# Variants of a minibinder against elongation factor 1-beta

The target is elongation factor 1-beta from *Artemia salina*.

Target sequence: ANIDLKAEKGQEQLNELLANKSYLQGYEPSQEDVAAFNQLNKAPSDKFPYLLRWYKHISSFSDAEKKGFPGIPTSASKEEDDDVDLFGSDEEDEEAEKIKAERMKAYSDKKSKKPAIVAKSSVILDIKPWDDETDMAEMEKLVRSVQMDGLVWGAAKLIPLAYGIKKLSIMCVVEDDKVSIDELQEKISEFEDFVQSVDIAAFNKV

Starting binder: DDELEEILSDLGFPYQVLELEDMKGFIASFSGYYFMVMLDNGDLLVQVVPPYDDDWPEAQRDFEAMLRKRLEELNQ

Co-folded model of the target and the binder:
């Protein structure tokens, strides 16, 4: 898509797309991510938290690594047809062996490292509209606009209830000492035109 | 969703499930961070949980590389 990332509207559009996924396409970075990253050219404002998360993540890759991401729109650059299947063994095997060895060592060390002990809870909230005409995409945007210190939003999903009505189920993690779930529910309920109810559907200590 | 749990278990990541009938997410730990993880309709979300140190993007990259390899195998 030709989103103008130099404009705030374009950044807002991309931020909304990244709310429920880590990459513009699929579950791995691609040349679409590199192109958008280069167009943006600087870290976005923290008012676009998902875009900022994505920017920092893509920024962590080196220029060499970014060149290796799957390409679009270059169909002939899908190396699997020409180089990867037959000729990639010499040079790409050396690089792949180095990456594999580094990954295995880092994986072993990092797997044993434990997060800091901070009391946190994971939550799924069910947020129900008044009727089947409620703009559920706008509802999700409003819900995600609620910001509290110690709250991070995760994925959301529209779940059918009955008679064409859907609920918004959204995951979050909260720091127990910083975020009151009652207060969070109250803030979401303030969107009275969209939100009929906010229920705690799942709750676990992290 | 069951596929993602199999992957987390097979790779030996410590994780918790946050589930109801129509939505299943995970909280996994790796490299000193917690990550919220969800896979829905081929879209993967991995969201690091604060607090952040300087290396969270690299930790996420490494975590996702392990998941991605297995997700590709399962989607064959």
């Amino acid at each position: 898509a030709n989103i103008d990332l130099k404009a705030e509207k374009g950044q807002e559009q991309l931020n909304e797309l990244l709310a429920n996924k880590s990459y513009l396409q699929g579950y791995e970075p691609s040349q679409e991510d590199v192109a958008a990253f280069n167009q943006l050219n600087k870290a976005p404002s923290d008012k676009f938290p998902y875009l900022l998360r994505w920017y920092k993540h893509i920024s962590s890759f080196s220029d060499a690594e970014k060149k290796g991401f799957p390409g679009i729109p270059t169909s002939a650059s899908k190396e699997e047809d020409d180089d990867v299947d037959l000729f990639g063994s010499d040079e790409e095997d050396e690089e792949a062996e180095k990456i594999k060895a580094e990954r295995m060592k880092a994986y072993s060390d990092k797997k044993s490292k434990k997060p800091a002990i901070v009391a946190k809870s994971s939550v799924i909230l069910d947020i129900k509209p008044w009727d089947d005409e409620t703009d559920m995409a706008e509802m999700e945007k409003l819900v995600r606009s609620v910001q509290m210190d110690g709250l991070v939003w995760g994925a959301a999903k529209l779940i059918p209830l009955a008679y064409g009505i859907k609920k918004l189920s959204i995951m979050c993690v909260v720091e127990d000492d910083k975020v009151s779930i009652d207060e969070l529910q109250e803030k979401i309920s303030e969107f009275e035109d969209f939100v009929q109810s906010v229920d705690i559907a799942a709750f676990n200590k992290v | 969703d069951d596929e993602l749990e199999e992957i987390l278990s097979d790779l030996g990541f410590p994780y918790q499930v946050l589930e109801l009938e129509d939505m299943k997410g995970f909280i996994a730990s790796f490299s000193g961070y917690y990550f919220m993880v969800m896979l829905d309709n081929g879209d993967l979300l991995v969201q690091v949980v604060p607090p952040y140190d300087d290396d969270w993007p690299e930790a996420q990259r490494d975590f996702e590389a392990m998941l991605r390899k297995r997700l590709e195998e399962l989607n064959q």

All structures and outcomes described here are computed predictions, and none has been checked by measurement.

## L44→S and R68→T

Binder L44 rests against target Y27 and shares a backbone hydrogen bond with target S22, while binder R68 lies against target Y27 and E28. This mutant's predicted affinity is far lower than that of the starting design. The model cannot place it reliably, so its contacts are unknown. Both swaps shorten side chains around target Y27 and may leave that ring poorly covered.

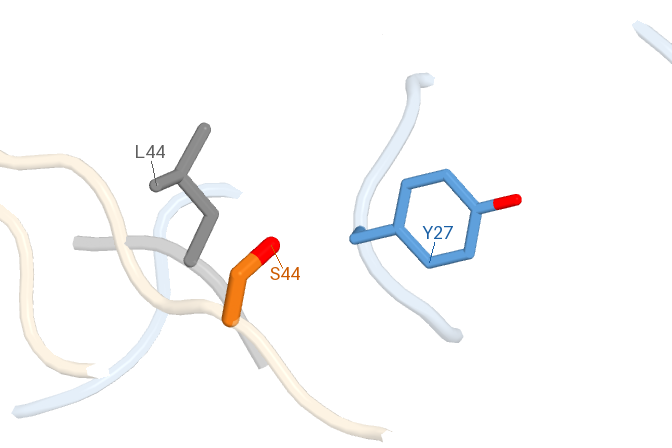
L44→S beside target Y27, with the old side chain gray, the new one orange and the target blue. The close-ups each come from a single predicted structure, whose polar contacts are dashed; the text follows the consensus of the predictions, so the two can differ.

## M23→E and V49→W

Binder M23, on the second strand, touches target I124, S169 and I170, and binder V49, in a loop, touches target K120 and V173. If these swaps were made, binding would be expected to suffer severely. No dependable bound structure emerges. A charge on a largely nonpolar patch or an oversized ring in the loop could each be responsible.

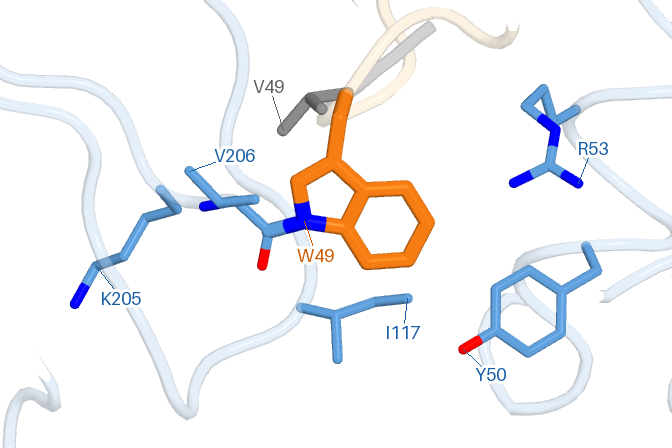
V49→W, with the old binder overlaid on the new pose, among target Y50, R53, I117, K205 and V206.

## Q47→E and D62→E

Binder Q47, on the fourth strand, hydrogen bonds to target R53 and touches target V152. Binder D62, on the second helix, forms a salt bridge with target K110. This mutant is predicted to bind far less tightly than the best design so far. Its placement is uncertain, so contacts cannot explain why such modest changes cost so much.

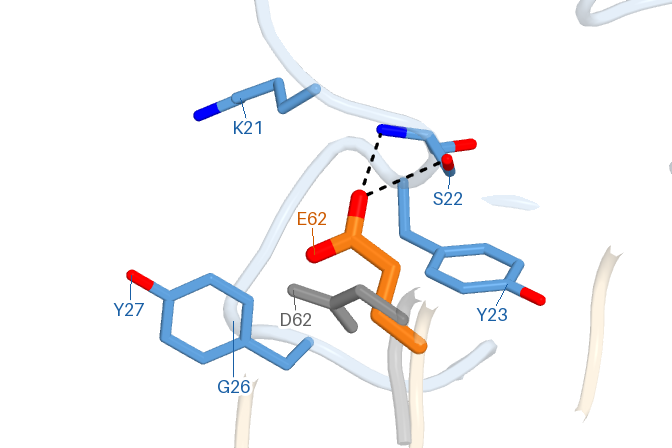
D62→E, with the old binder overlaid on the new pose, near target K21, S22, Y23, G26 and Y27.

## M38→L and L44→Y

Binder M38, on the third strand, touches target A155, while binder L44, on the fourth, meets target S22 and Y27. When you put both swaps into the binder, predicted affinity falls. Again the model settles on no clear arrangement. The branched leucine or the bulkier tyrosine may fit poorly, but their effects cannot be separated.

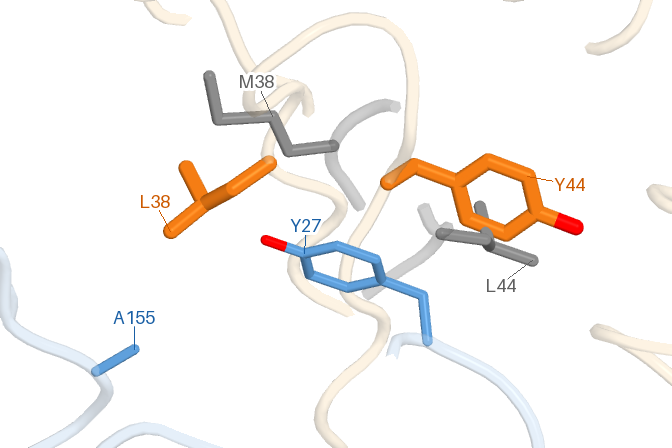
L44→Y and M38→L, with the old binder overlaid on the new pose, near target Y27 and A155.

## E64→W

Binder E64, on the second helix, lies against target Y23 and hydrogen bonds to it. The mutant brings no predicted gain and no loss, and is not kept. Tryptophan touches target Y23, E28, P29 and F61 and bonds to the backbone of Y27. The binder's first strand meanwhile loses contacts, which may cancel the benefit.

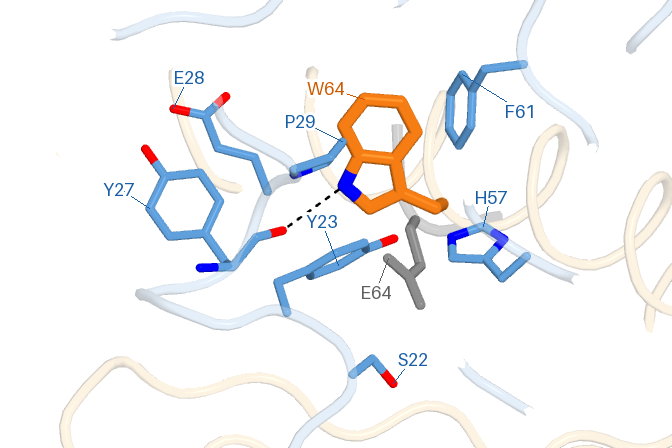
E64→W among target Y23, Y27, E28, P29 and F61.

## M36→Y and E72→Y

Binder M36, on the third strand, nestles against target V152, G154, M171 and V173. Binder E72 touches target Y27, near the like charge of target E28. Predicted binding after these swaps is worse than that of the best design so far. Binder Y36 gains target A155 but loses both valines, and binder Y72 trades target Y27 for a hydrogen bond to target D85. Lost nonpolar contact at either site could be the cause.

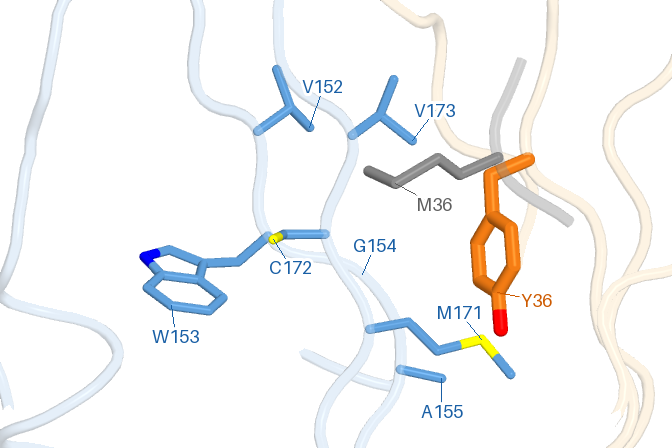
M36→Y beside target V152, G154, A155, M171 and V173.

## E58→Y

Binder E58, on the second helix, only grazes target S60. The mutant's predicted affinity is similar to that of the best design so far, and the swap is set aside. Tyrosine reaches target S60, R103 and Y107, but the binder shifts and loses hydrogen bonds to target K111 and N204. The exchange appears to be even.

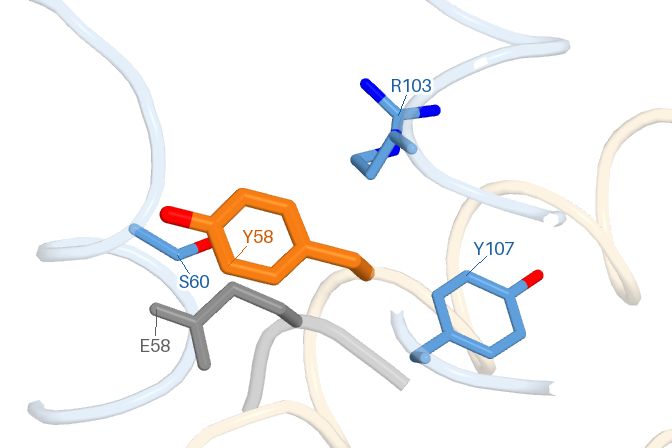
E58→Y near target S60, R103 and Y107.

## Q16→A and L44→T

Binder Q16, on the first strand, bonds to the backbone of target K205 and touches target V206, while binder L44 meets target S22 and Y27. If these swaps were made, modelled binding would probably be compromised. Alanine makes no lasting contact, threonine keeps a bond to S22 but loses Y27, and the binder shifts. Either side chain may be too short for its site.

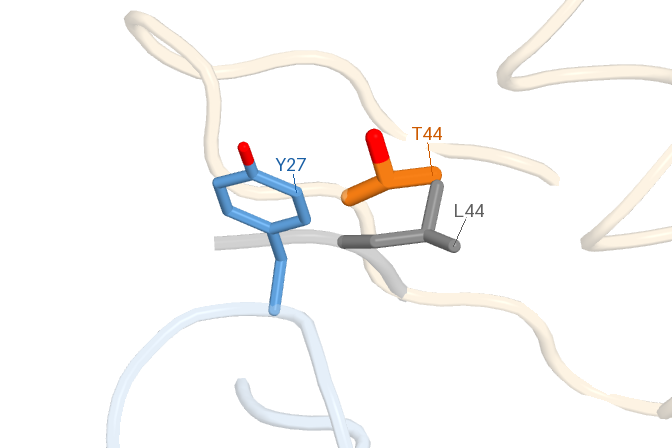
L44→T beside target Y27.

## L20→S and D43→N

Binder L20, on the first strand, touches target I124 and A201, and binder D43, on the fourth, touches target K21. Taken together, these swaps are predicted to tighten binding over the best design so far, and both are carried forward. Serine keeps the same neighbors, asparagine adds a hydrogen bond to the backbone of target G26, and binder D22 gains a salt bridge with target K167. These polar contacts may help, though neither swap can be credited alone.

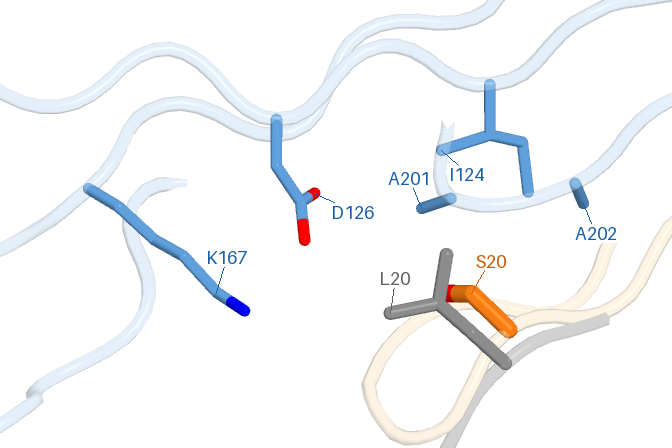
L20→S among target I124, D126, K167, A201 and A202.

## M38→F

Binder M38 now touches target A155 and K157. When you put phenylalanine here, predicted affinity rises, and the swap is kept. The ring holds on to A155 and exchanges K157 for target M171. A rigid, flat side chain plausibly covers this nonpolar patch better than flexible methionine does.

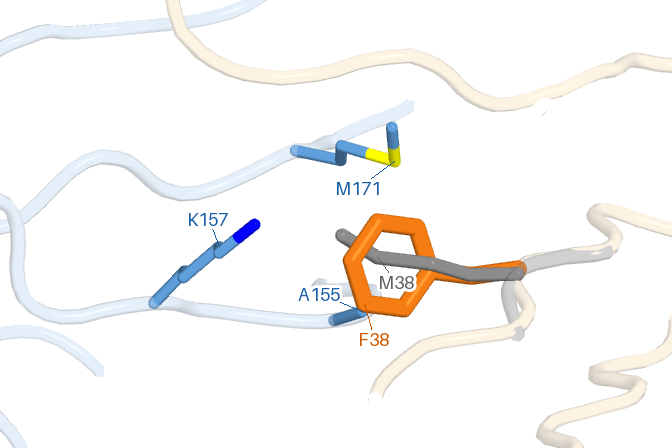
M38→F beside target A155, K157 and M171.

## M36→E

Binder M36 at this stage contacts target G154, M171 and V173. The mutant shows neither gain nor loss in predicted binding, so methionine stays. Glutamate loses V173, keeps the other partners and bonds to the backbone of target A155. Being slender like methionine, it may fit the same space, with the hydrogen bond offsetting the cost of its charge.

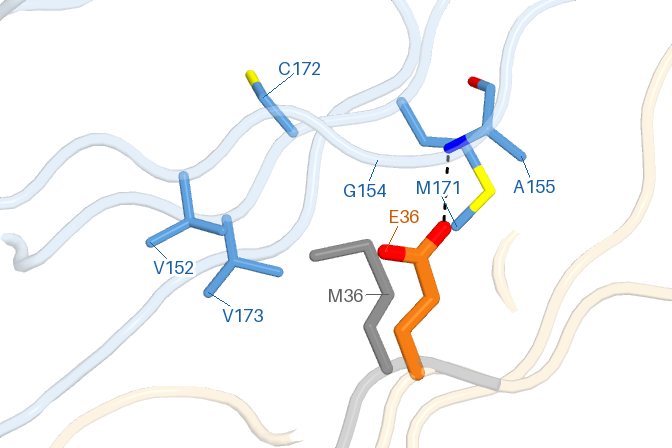
M36→E beside target G154, A155, M171 and V173.

## S31→G

Binder S31, in the loop between the second and third strands, touches target Y107. Predicted binding after this swap is better than that of the best design so far, and glycine is carried forward. Its backbone bonds to that of target K110, while binder L11 regains its bond to target K111 and binder S29 its contact with target P115. The starting design makes these contacts with serine, so glycine's flexibility probably just makes them easier to form.

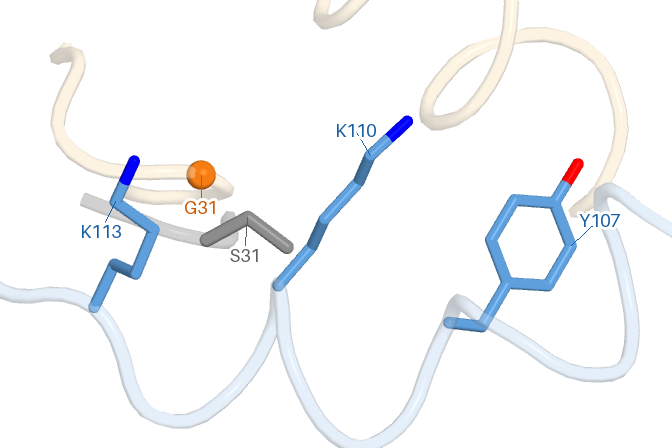
S31→G near target Y107, K110 and K113.

## D22→E

Binder D22, in a loop, touches target I159 and pairs with target K167, close to the like charge of target D126. Predicted affinity is similar to that of the best design so far, and aspartate stays. Glutamate has the same partners, suggesting that the extra length matters little.

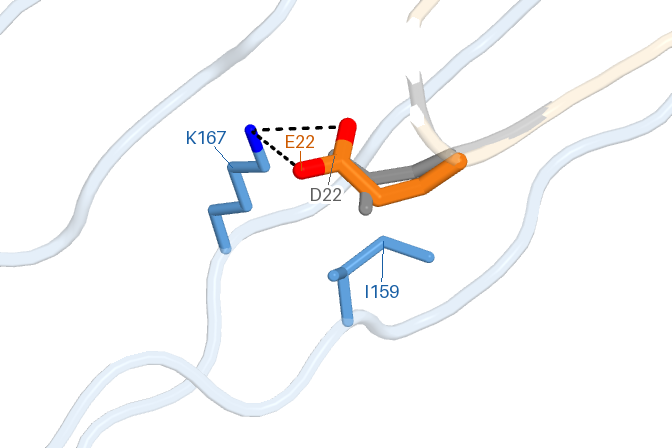
D22→E beside target I159 and K167.

## E19→W and P51→Y

Binder E19, on the first strand, only brushes target I124 and A202, and binder P51, in a loop, rests on target V118. If these swaps were made, binding would be expected to weaken greatly. Tryptophan stays at the margin, tyrosine loses V118, and binder L18 loses target M171. The rings add little contact, and removing proline may also loosen the loop.

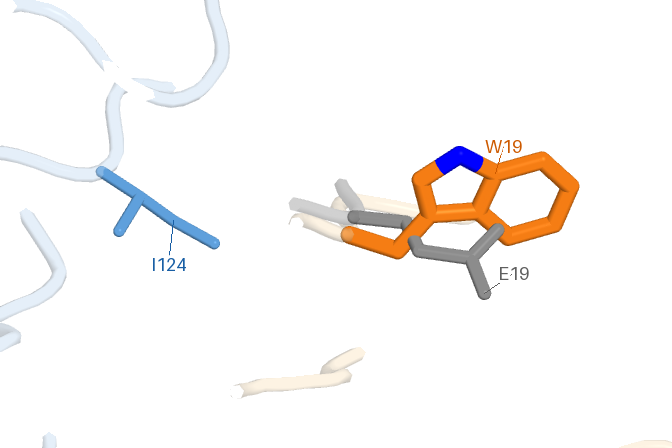
E19→W near target I124.

## M66→V

Binder M66, on the second helix, lies against target M104 and Y107. Taken alone, this swap is predicted to leave binding about as tight as in the best design so far, and it is not adopted. Valine reaches both residues, so a smaller nonpolar side chain seems sufficient.

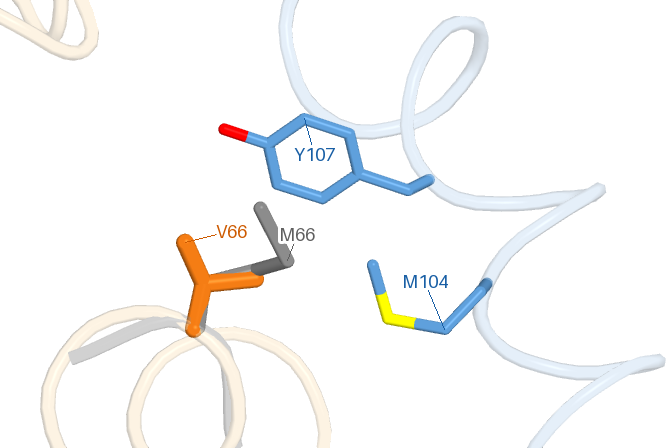
M66→V beside target M104 and Y107.

## A65→Y

Binder A65, also on the second helix, has no consistent partner on the target. When you put tyrosine here, predicted affinity holds, and alanine stays. The ring reaches target R103, but binder D40, N43 and R61 each lose some packing, perhaps balancing the gain.

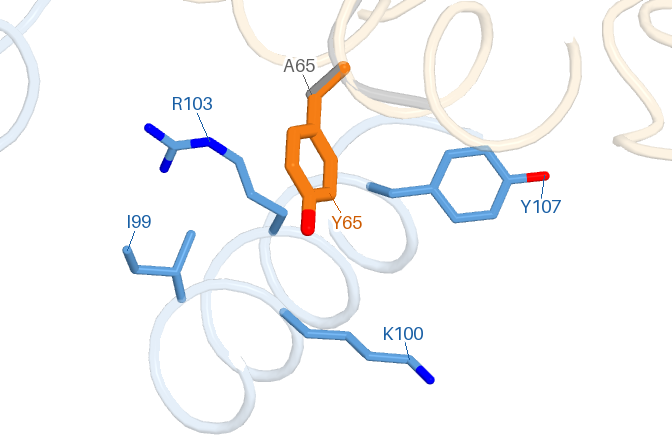
A65→Y near target I99, K100, R103 and Y107.

## E58→Y

Binder E58 now lightly brushes target S60 and K110. This mutant is one to drop, with weaker predicted binding than the best design so far. Tyrosine spreads across target S60, K100, R103, M104 and Y107, while binder L11, S20 and M23 lose target K111, I124 and K157, respectively. Fitting the ring may pull the binder away elsewhere. The same swap is neutral in the starting design, so its effect seems to depend on the surrounding sequence.

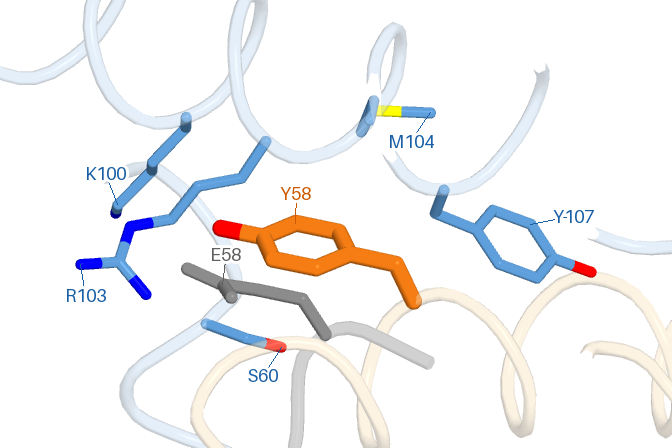
E58→Y among target S60, K100, R103, M104 and Y107.

## L20→S, D43→N, M38→F and S31→G together

The overall best design carries these four swaps and is predicted to bind far better than the start, with a confidently modelled interface.

Final binder: DDELEEILSDLGFPYQVLESEDMKGFIASFGGYYFMVFLDNGNLLVQVVPPYDDDWPEAQRDFEAMLRKRLEELNQ

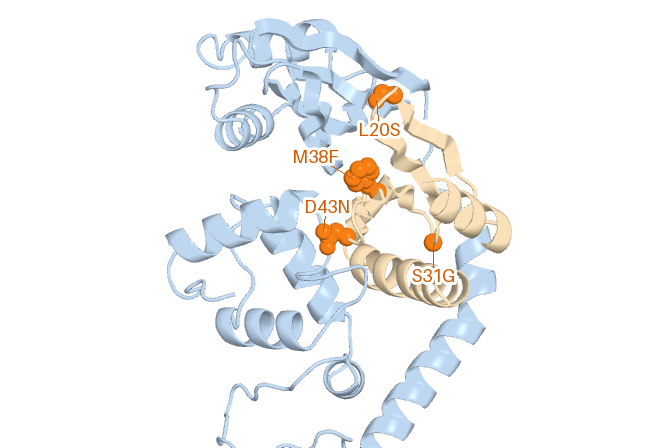
The final complex, with the target pale blue, the binder pale orange and the side chains that differ from the start as orange spheres.

## What this target wants from a binder

The predictions favor nonpolar side chains against the target's strands around I124, A155 and M171, supplied by binder L18, M23, M36 and F38. Phenylalanine outperforms methionine at 38, while position 36 also tolerates glutamate. They favor glycine at binder position 31, beside target K110, and the small polar residues S20 and N43 as a pair.

Elsewhere, the best model covers target Y27 with binder L44, R68 and L71, and makes polar links from binder Q47 to target R53 and from binder D62 to target K110. Binder position 22 accepts either acid, and 66 either methionine or valine.

The predictions give no reason to add aromatic rings at binder positions 58, 64 or 65, where new contacts come with losses elsewhere. They suggest keeping binder L44, since every mutant replacing it fares worse or probably worse, although each carries a second swap. They also disfavor M23→E with V49→W, Q47→E with D62→E, E19→W with P51→Y, and M36→Y with E72→Y, without showing which member of each pair does the harm.